# A helical minibinder on glycine cleavage system H protein

The surface that the binder covered on glycine cleavage system H protein from Basidiomycota was made largely of strands and loops. It mixed valines and a tyrosine with acidic side chains. In the starting design, an 85-residue minibinder, helices 3 and 4 lay over this patch, and further contacts reached the target's N-terminal segment.

Target sequence: MLAAPLRTACFSSLRAAARATPRSVPRVSAARSFQTSSVSNAIKTLYTAEHEWLKYNDETNEGVLGITDHAQNSLGDVVYLELPAVELEVSKGDQIGSVESVKAASDIYSPVSGIVSEVNEKLNDEMTLVNKSPEHEGWFAKLRLTNPAEIDELLSEEAYKAILEH

Starting binder sequence: SMEALFDQLLRDLRQVLPPAVYDEVERMVRAFREEMGGNYEVEPVVYFLADLLFLFRANLPEETHQKAKALVRKYRALMIDEINQ

Predicted complex (target, then binder):
Amino acid sequence: MLAAPLRTACFSSLRAAARATPRSVPRVSAARSFQTSSVSNAIKTLYTAEHEWLKYNDETNEGVLGITDHAQNSLGDVVYLELPAVELEVSKGDQIGSVESVKAASDIYSPVSGIVSEVNEKLNDEMTLVNKSPEHEGWFAKLRLTNPAEIDELLSEEAYKAILEH
Amino acid sequence: SMEALFDQLLRDLRQVLPPAVYDEVERMVRAFREEMGGNYEVEPVVYFLADLLFLFRANLPEETHQKAKALVRKYRALMIDEINQ
């Protein structure tokens, strides 16, 4: 018998934040062991005109990809989604996923060239995270960039907000 | 009509799907049509078509999956138009 489809994916184990550092492993006795509030200074949030966001860490050359709050509002409630396979290699502009909702269907395109290092498997169990927390828990995929110069082609937060104003 | 659109969807999917997957789709479509009793609304149809997409994702190689998905998206648009007439 064929595998039965599920409207909400059942998933038994996921790691939602692959980039969390081990907080309890100090290497020097005189220093705080690992947490730095300045990790956010290395991370830039960038956007496309197609309403994707990329949180890029220039120290690790990794980016986290998702859709903006504007995009999820336009789509409405998600009923089906496709995440990329881990180790998929994409070029900038390649389709990397898709979302179906009651109101619409939309393909998701990669803002940069890279290799998929992780996907948000929690979405298999809770697709509504895309609606409830699009820019945080509702992330789609993590990429290791193969062409970091492409970051310069993306929109800043200010530029993206300007296109939303009509 | 909605019945004609489901018949057309099945004919197109038969050309793309492996026989075992097609047989399951046919059963799902027949059950859905019986459940609706000729009274179709947008939301139940969209959820039903999403069930087909989940079946394809679980059972098809990537190229076939994308072809079948494109067909479902085509008929989704036609069915929504038919319901809203």

Nothing here was measured in an experiment: all structures and binding effects were computed predictions. Each trial mutated the template, meaning the best design up to that point, and was compared with it. Mutated residues always belonged to the binder.

## Helix 3 over V79, Y80 and V102

Trial 1 made L53->I + F54->Y in helix 3. L53 had packed against target Y80 and E100, and F54 against target P5, L6, R7, Y80 and M127. The pair was predicted to impair binding severely, and no reliable complex emerged. Branching nearer the backbone or an added hydroxyl may have spoiled the fit around Y80, but the two effects could not be separated. The template stayed.

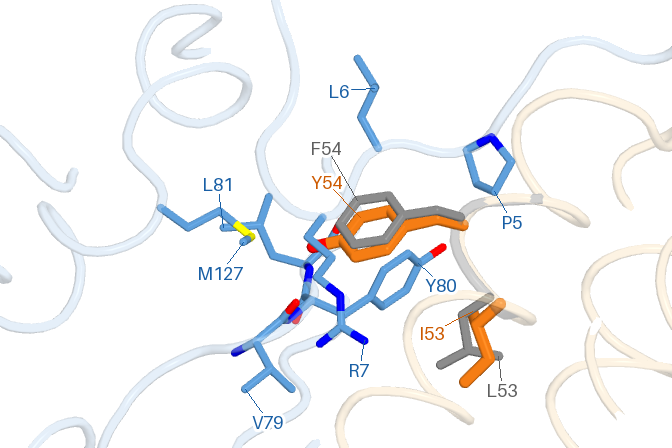
L53->I + F54->Y, overlaid on the earlier pose near target R7, Y80 and M127, with old side chains gray, new ones orange and target residues blue. Each close-up shows one of several predicted models, with close polar atoms joined by dashes; only those that persist from model to model count as bonds in the text.

Trial 2 combined A50->P + R76->G. A50 had rested on target V79, while R76, in helix 4, had touched A104 and hydrogen-bonded to the backbone of S101 and V102. The predicted effect was strongly negative, and the pair was dropped. The binder's placement became uncertain, plausibly because proline and glycine both tend to destabilize helices.

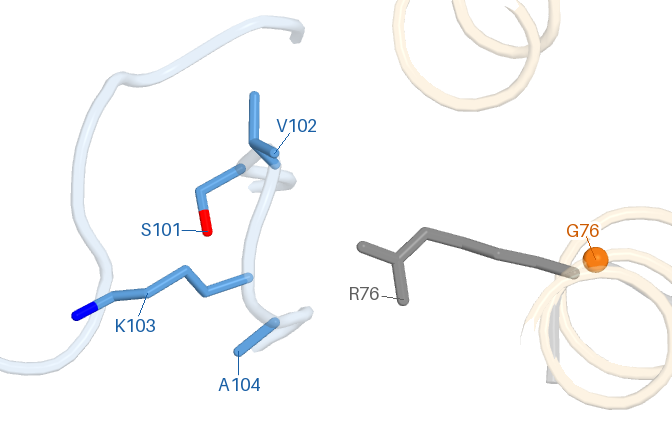
R76->G, overlaid on the earlier pose beside target S101 to A104.

In trial 3, V46->A shortened a helix 3 side chain that had only grazed target V79, S101 and V102. This was predicted to improve binding, and the variant became the template. A46 packed against V102, binder R73 against E100 and binder I80 against K103, although binder E43 came near the like-charged D77. The smaller residue probably let the helices settle more closely onto the target.

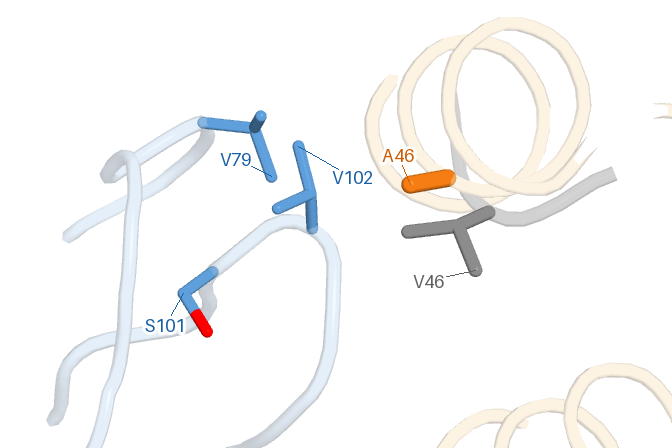
V46->A beside target V79, S101 and V102.

Trial 4 tried F48->I at a helix 3 position with no persistent target contact. Predicted binding was essentially unchanged, so F48 remained. Isoleucine made no lasting contact either, and one hydrophobic residue apparently served as well as the other.

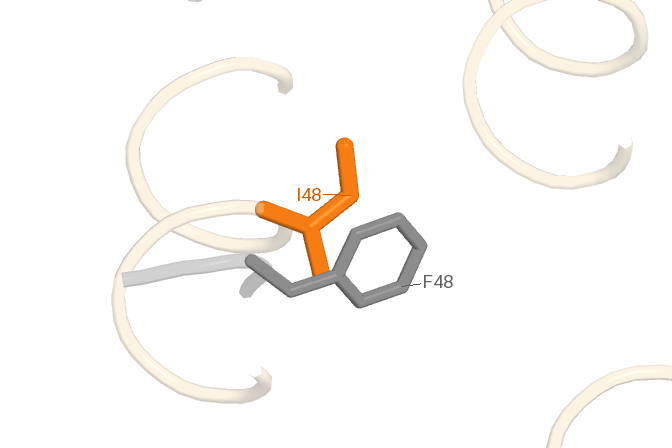
F48->I, with no target residue near enough to be drawn.

## The acidic patch around E82, E100 and D107

Trial 5 made R76->E. In this template, R76 had formed a salt bridge with target E100, packed against A104 and hydrogen-bonded to its backbone. The mutation was predicted to impair binding greatly and was discarded. No dependable pose was found, likely because a negative charge now faced the negative E100.

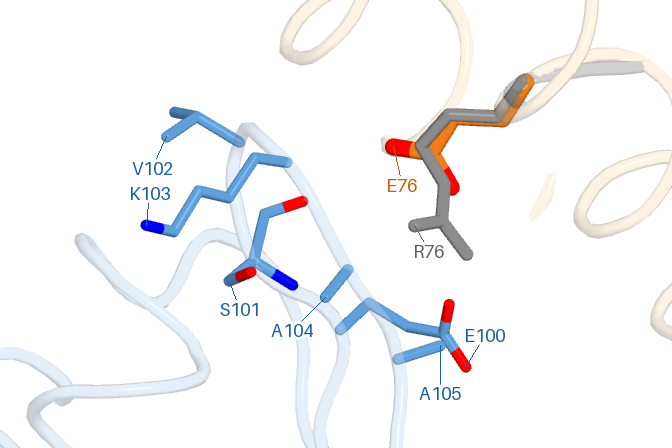
R76->E, overlaid on the earlier pose beside target E100 to A105.

Trial 6 paired D51->Y + R76->Y. D51, in helix 3, had packed and formed a salt bridge with target R7, and R76 had held E100 and A104. The predicted effect was large and negative, with no trustworthy complex, and the template was kept. Lost charge pairing or the bulk of either ring could have been responsible.

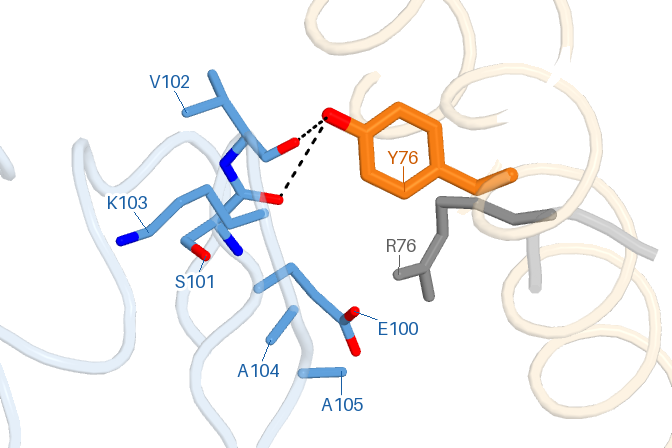
R76->Y beside target E100 to A105.

Trial 7 introduced L53->Y + R73->E. L53 had lain against target Y80 and E100; R73, in helix 4, had packed against E100 and A105 and formed salt bridges with E100 and D107. Binding was predicted to be much impaired, and neither mutation was retained. The binder had no well-defined position. Repulsion from E100 and D107 was a likely cause, though the larger residue at 53 may also have interfered.

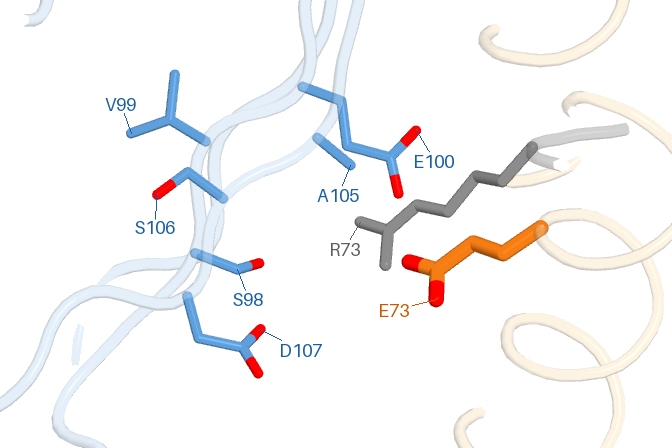
R73->E near target E100, A105 and D107.

Trial 8 made F54->R + H65->F. By then F54 had been packing only against target Y80, and H65, in helix 4, had hydrogen-bonded to E82. The predicted effect was positive, and both mutations entered the template. In a shifted pose, R54 kept the Y80 packing and added a hydrogen bond to the V79 backbone, while F65 packed against E82. Binder R57 gave up Y80 and the L81 backbone for a salt bridge with E82, which binder K69 lost. Arginine's long stem and polar tip may have suited this exposed strand, but neither mutation could be credited alone.

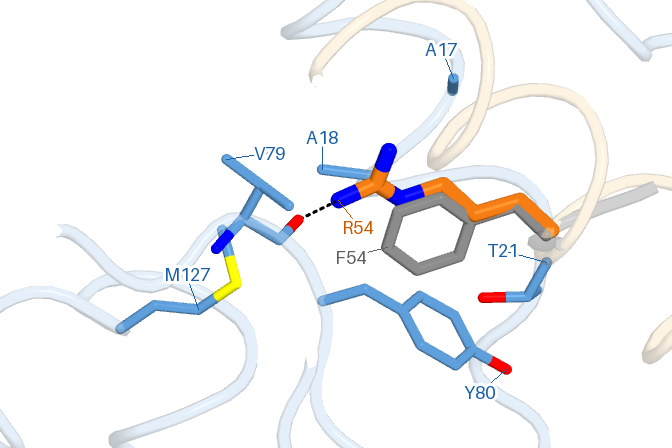
F54->R near target V79, Y80 and M127, with the old binder overlaid on the new pose.

Trial 9 tested K69->H + R73->N in helix 4. K69 had hydrogen-bonded to target S98 and formed a salt bridge with D107, and R73 had engaged E100, A105 and D107. Together they were predicted to impair binding sharply and were set aside. H69 hydrogen-bonded to E100, which N73 merely brushed. Binder E43 also lost its packing on V102, and binder L53 its packing on E100. Shorter, largely neutral side chains seemed poor substitutes for long positive ones here.

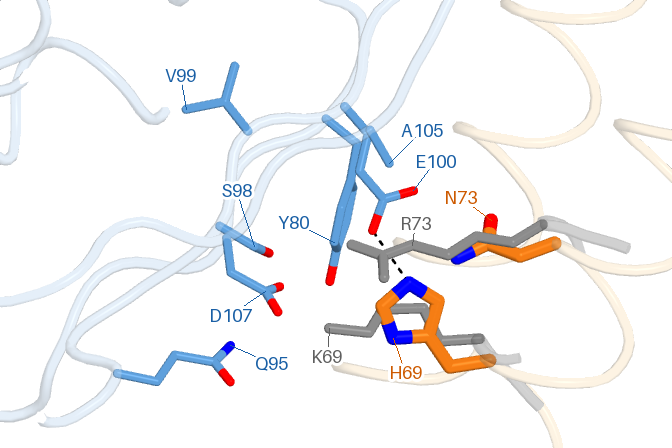
K69->H + R73->N near target S98, E100 and D107.

## The helix 3 face and the binder's periphery

In trial 10, A4->E altered a helix 1 residue that had no regular contact with the target. The predicted effect was neutral, and A4 stayed. The glutamate also remained clear of the target, which probably explained the tolerance.

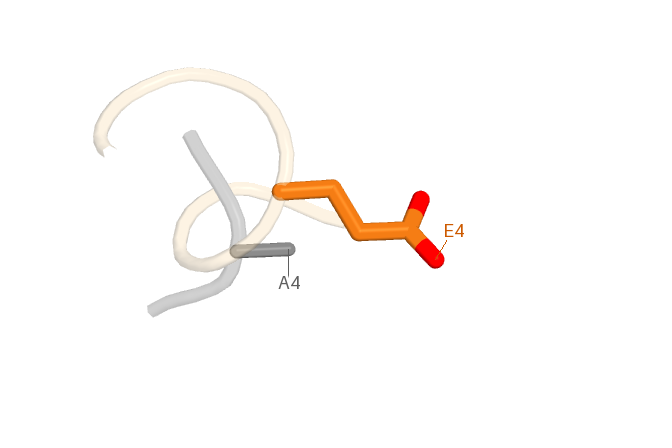
A4->E, with no target residue within drawing range.

Trial 11 made L55->Y + A58->Y in helix 3, where neither residue had a stable target contact in this template. The pair was predicted to impair binding and was not adopted. Neither tyrosine found a lasting partner, so the contacts did not explain the loss.

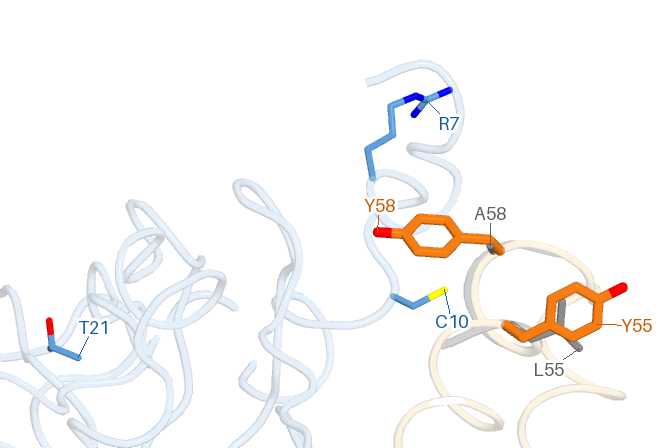
L55->Y + A58->Y near target R7, C10 and T21.

Trial 12 tried D51->F. In this template, D51 no longer had a steady partner on the target. The predicted effect was strongly negative, so aspartate remained. The pose moved, yet F51 formed no persistent contact, leaving the cause unclear. Together with trial 6, this suggested that an aromatic ring suited the position poorly.

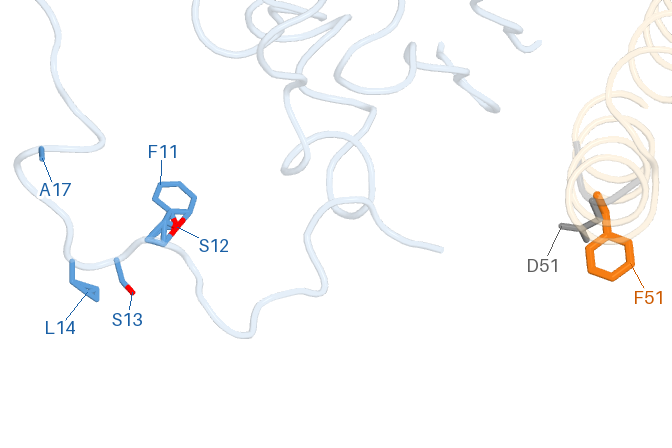
D51->F near target F11 to L14 and A17.

Trial 13 enlarged a residue resting on target V79, through A50->V. This was predicted to impair binding, and the template stood. V50 touched both V79 and Y80, but the pose shifted, binder R54 lost its hydrogen bond to the V79 backbone, and binder R73 lost its packing on E100. The extra bulk probably pushed the helix out of place.

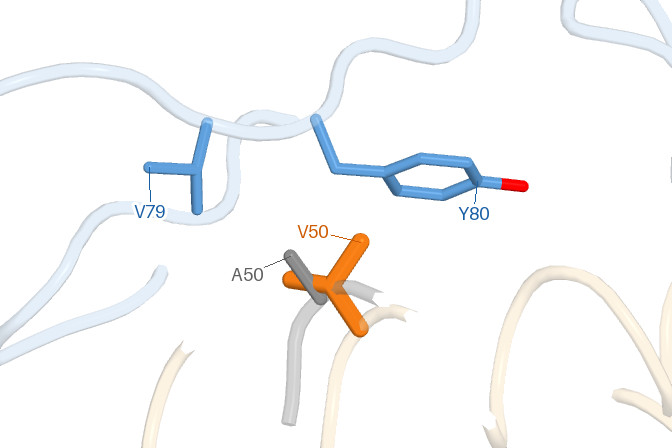
A50->V beside target V79 and Y80.

Trial 14 removed a hydroxyl with Y75->F, at a helix 4 position lacking any steady target contact. The predicted effect was positive, and this became the template. F75 had no regular target partner either, so the contacts offered no explanation. Better packing within the binder was one possibility.

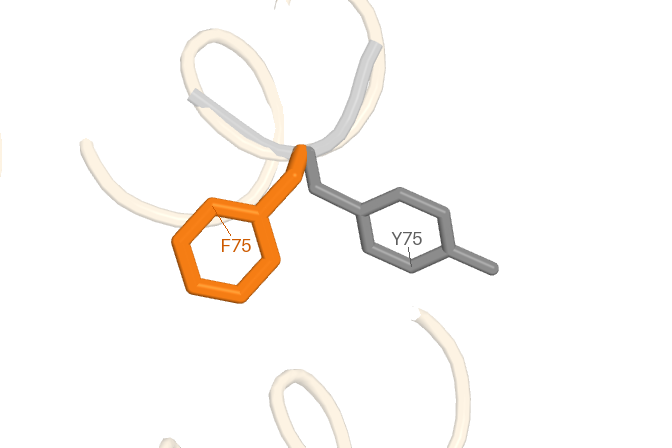
Y75->F, with no target residue close enough to show.

## The V102 to A104 loop and nearby V79

Trial 15 made I80->A in helix 4, where binder I80 had packed against target K103. Binding was predicted to be impaired, and the mutation was rejected. A80 had no steady contact, and the pose shifted. Alanine was probably too short to reach the lysine's hydrocarbon stem.

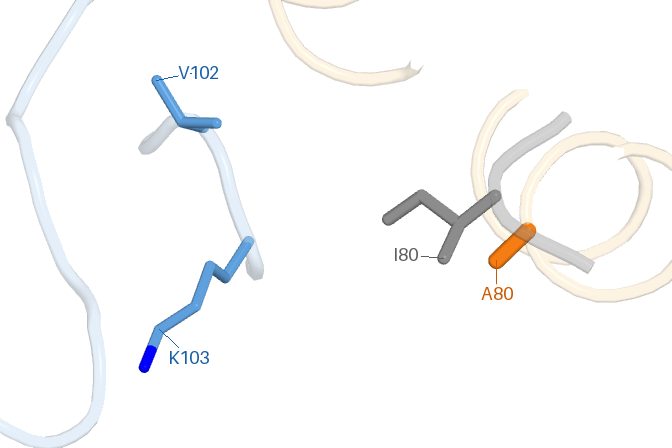
I80->A near target V102 and K103.

Trial 16 combined V42->Q + R76->L. V42, in helix 3, had only just touched target V102, and R76 had formed a salt bridge with E100. No appreciable change in binding was predicted, and the template was retained. Q42 hydrogen-bonded to the V102 backbone and L76 packed against A104, while binder E43 lost its packing on V102. The new contacts may have offset the losses. The R76 salt bridge was thus dispensable, at least alongside Q42.

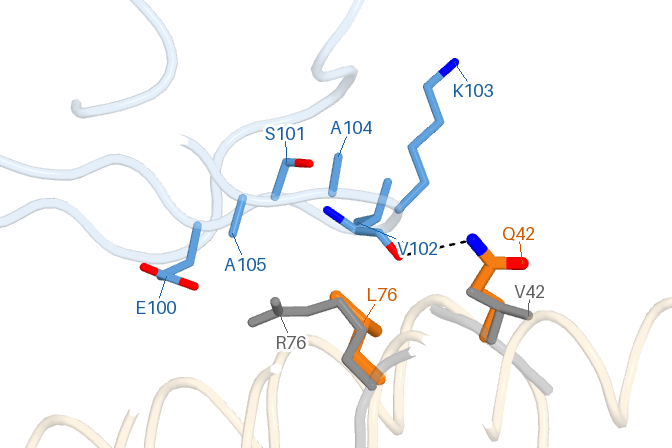
V42->Q + R76->L beside target E100 to A105.

In trial 17, I80->D placed an acid where isoleucine had packed against target K103. The predicted effect was negative, so I80 stayed. D80 scarcely reached K103, and binder R76 traded its E100 salt bridge for a hydrogen bond to the V102 backbone. As with alanine, lost hydrophobic packing was the likely cost, and the opposite charge did not make up for it.

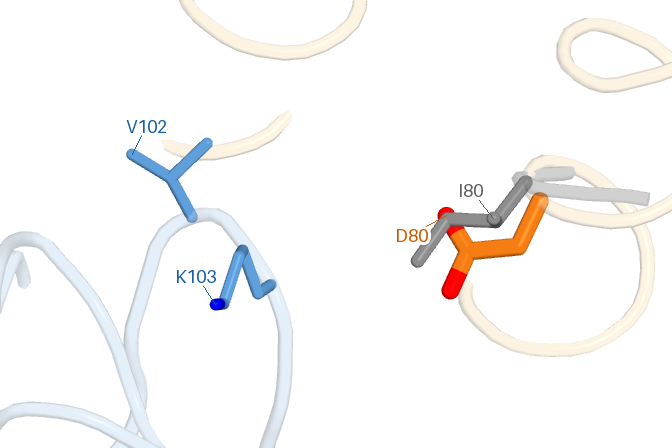
I80->D near target V102 and K103.

Trial 18 made Y47->F in helix 3, where Y47 had packed against target V79. Predicted binding stayed about level, and Y47 was kept. F47 made the same contact, suggesting that the hydroxyl contributed little.

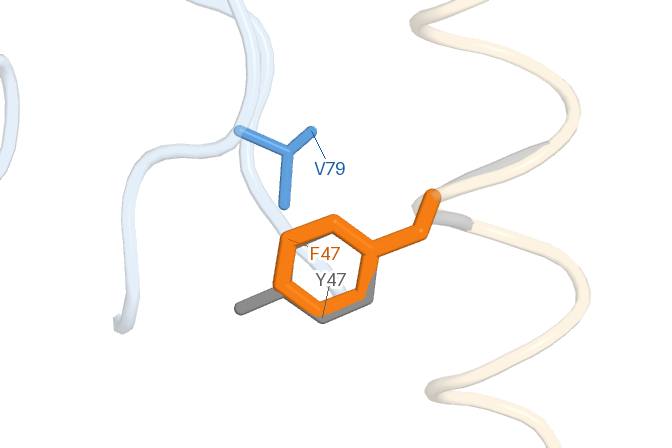
Y47->F beside target V79, with the old binder overlaid on the new pose.

## The interface as a whole

The best design was the template from trial 14, carrying V46->A + F54->R + H65->F + Y75->F. It was predicted to improve binding greatly over the start, and its interface was modelled with confidence.

Final binder sequence: SMEALFDQLLRDLRQVLPPAVYDEVERMVRAFREEMGGNYEVEPVAYFLADLLRLFRANLPEETFQKAKALVRKFRALMIDEINQ

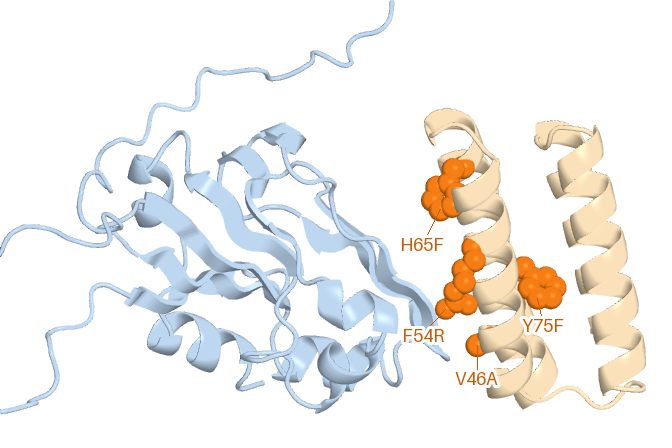
The whole final complex, with the target pale blue, the binder pale orange and side chains that differ from the start as orange spheres.

On helix 3, the predictions favored small residues at 46 and 50, against target V102 and V79, and an aromatic ring at 47, also against V79. Leucine at 53 covered Y80 and E100, although its replacements were tested only in pairs. Arginine at 54, on Y80 and the V79 backbone, was favored together with phenylalanine at 65, on E82.

For the acidic patch, the predictions favored long positive side chains: binder R57 reached target E82, K69 reached D107, and R73 reached E100 and D107. R76 also paired with E100, but leucine was tolerated there alongside Q42. At binder position 80, hydrophobic isoleucine against K103 was preferred to alanine or aspartate. Away from the target, phenylalanine was preferred to tyrosine at 75.

The predictions disfavored acids facing E100 and D107, shortening 69 and 73 together, extra bulk at 50, an aromatic ring at 51, paired tyrosines at 55 and 58, and the combination of proline and glycine in the contacting helices.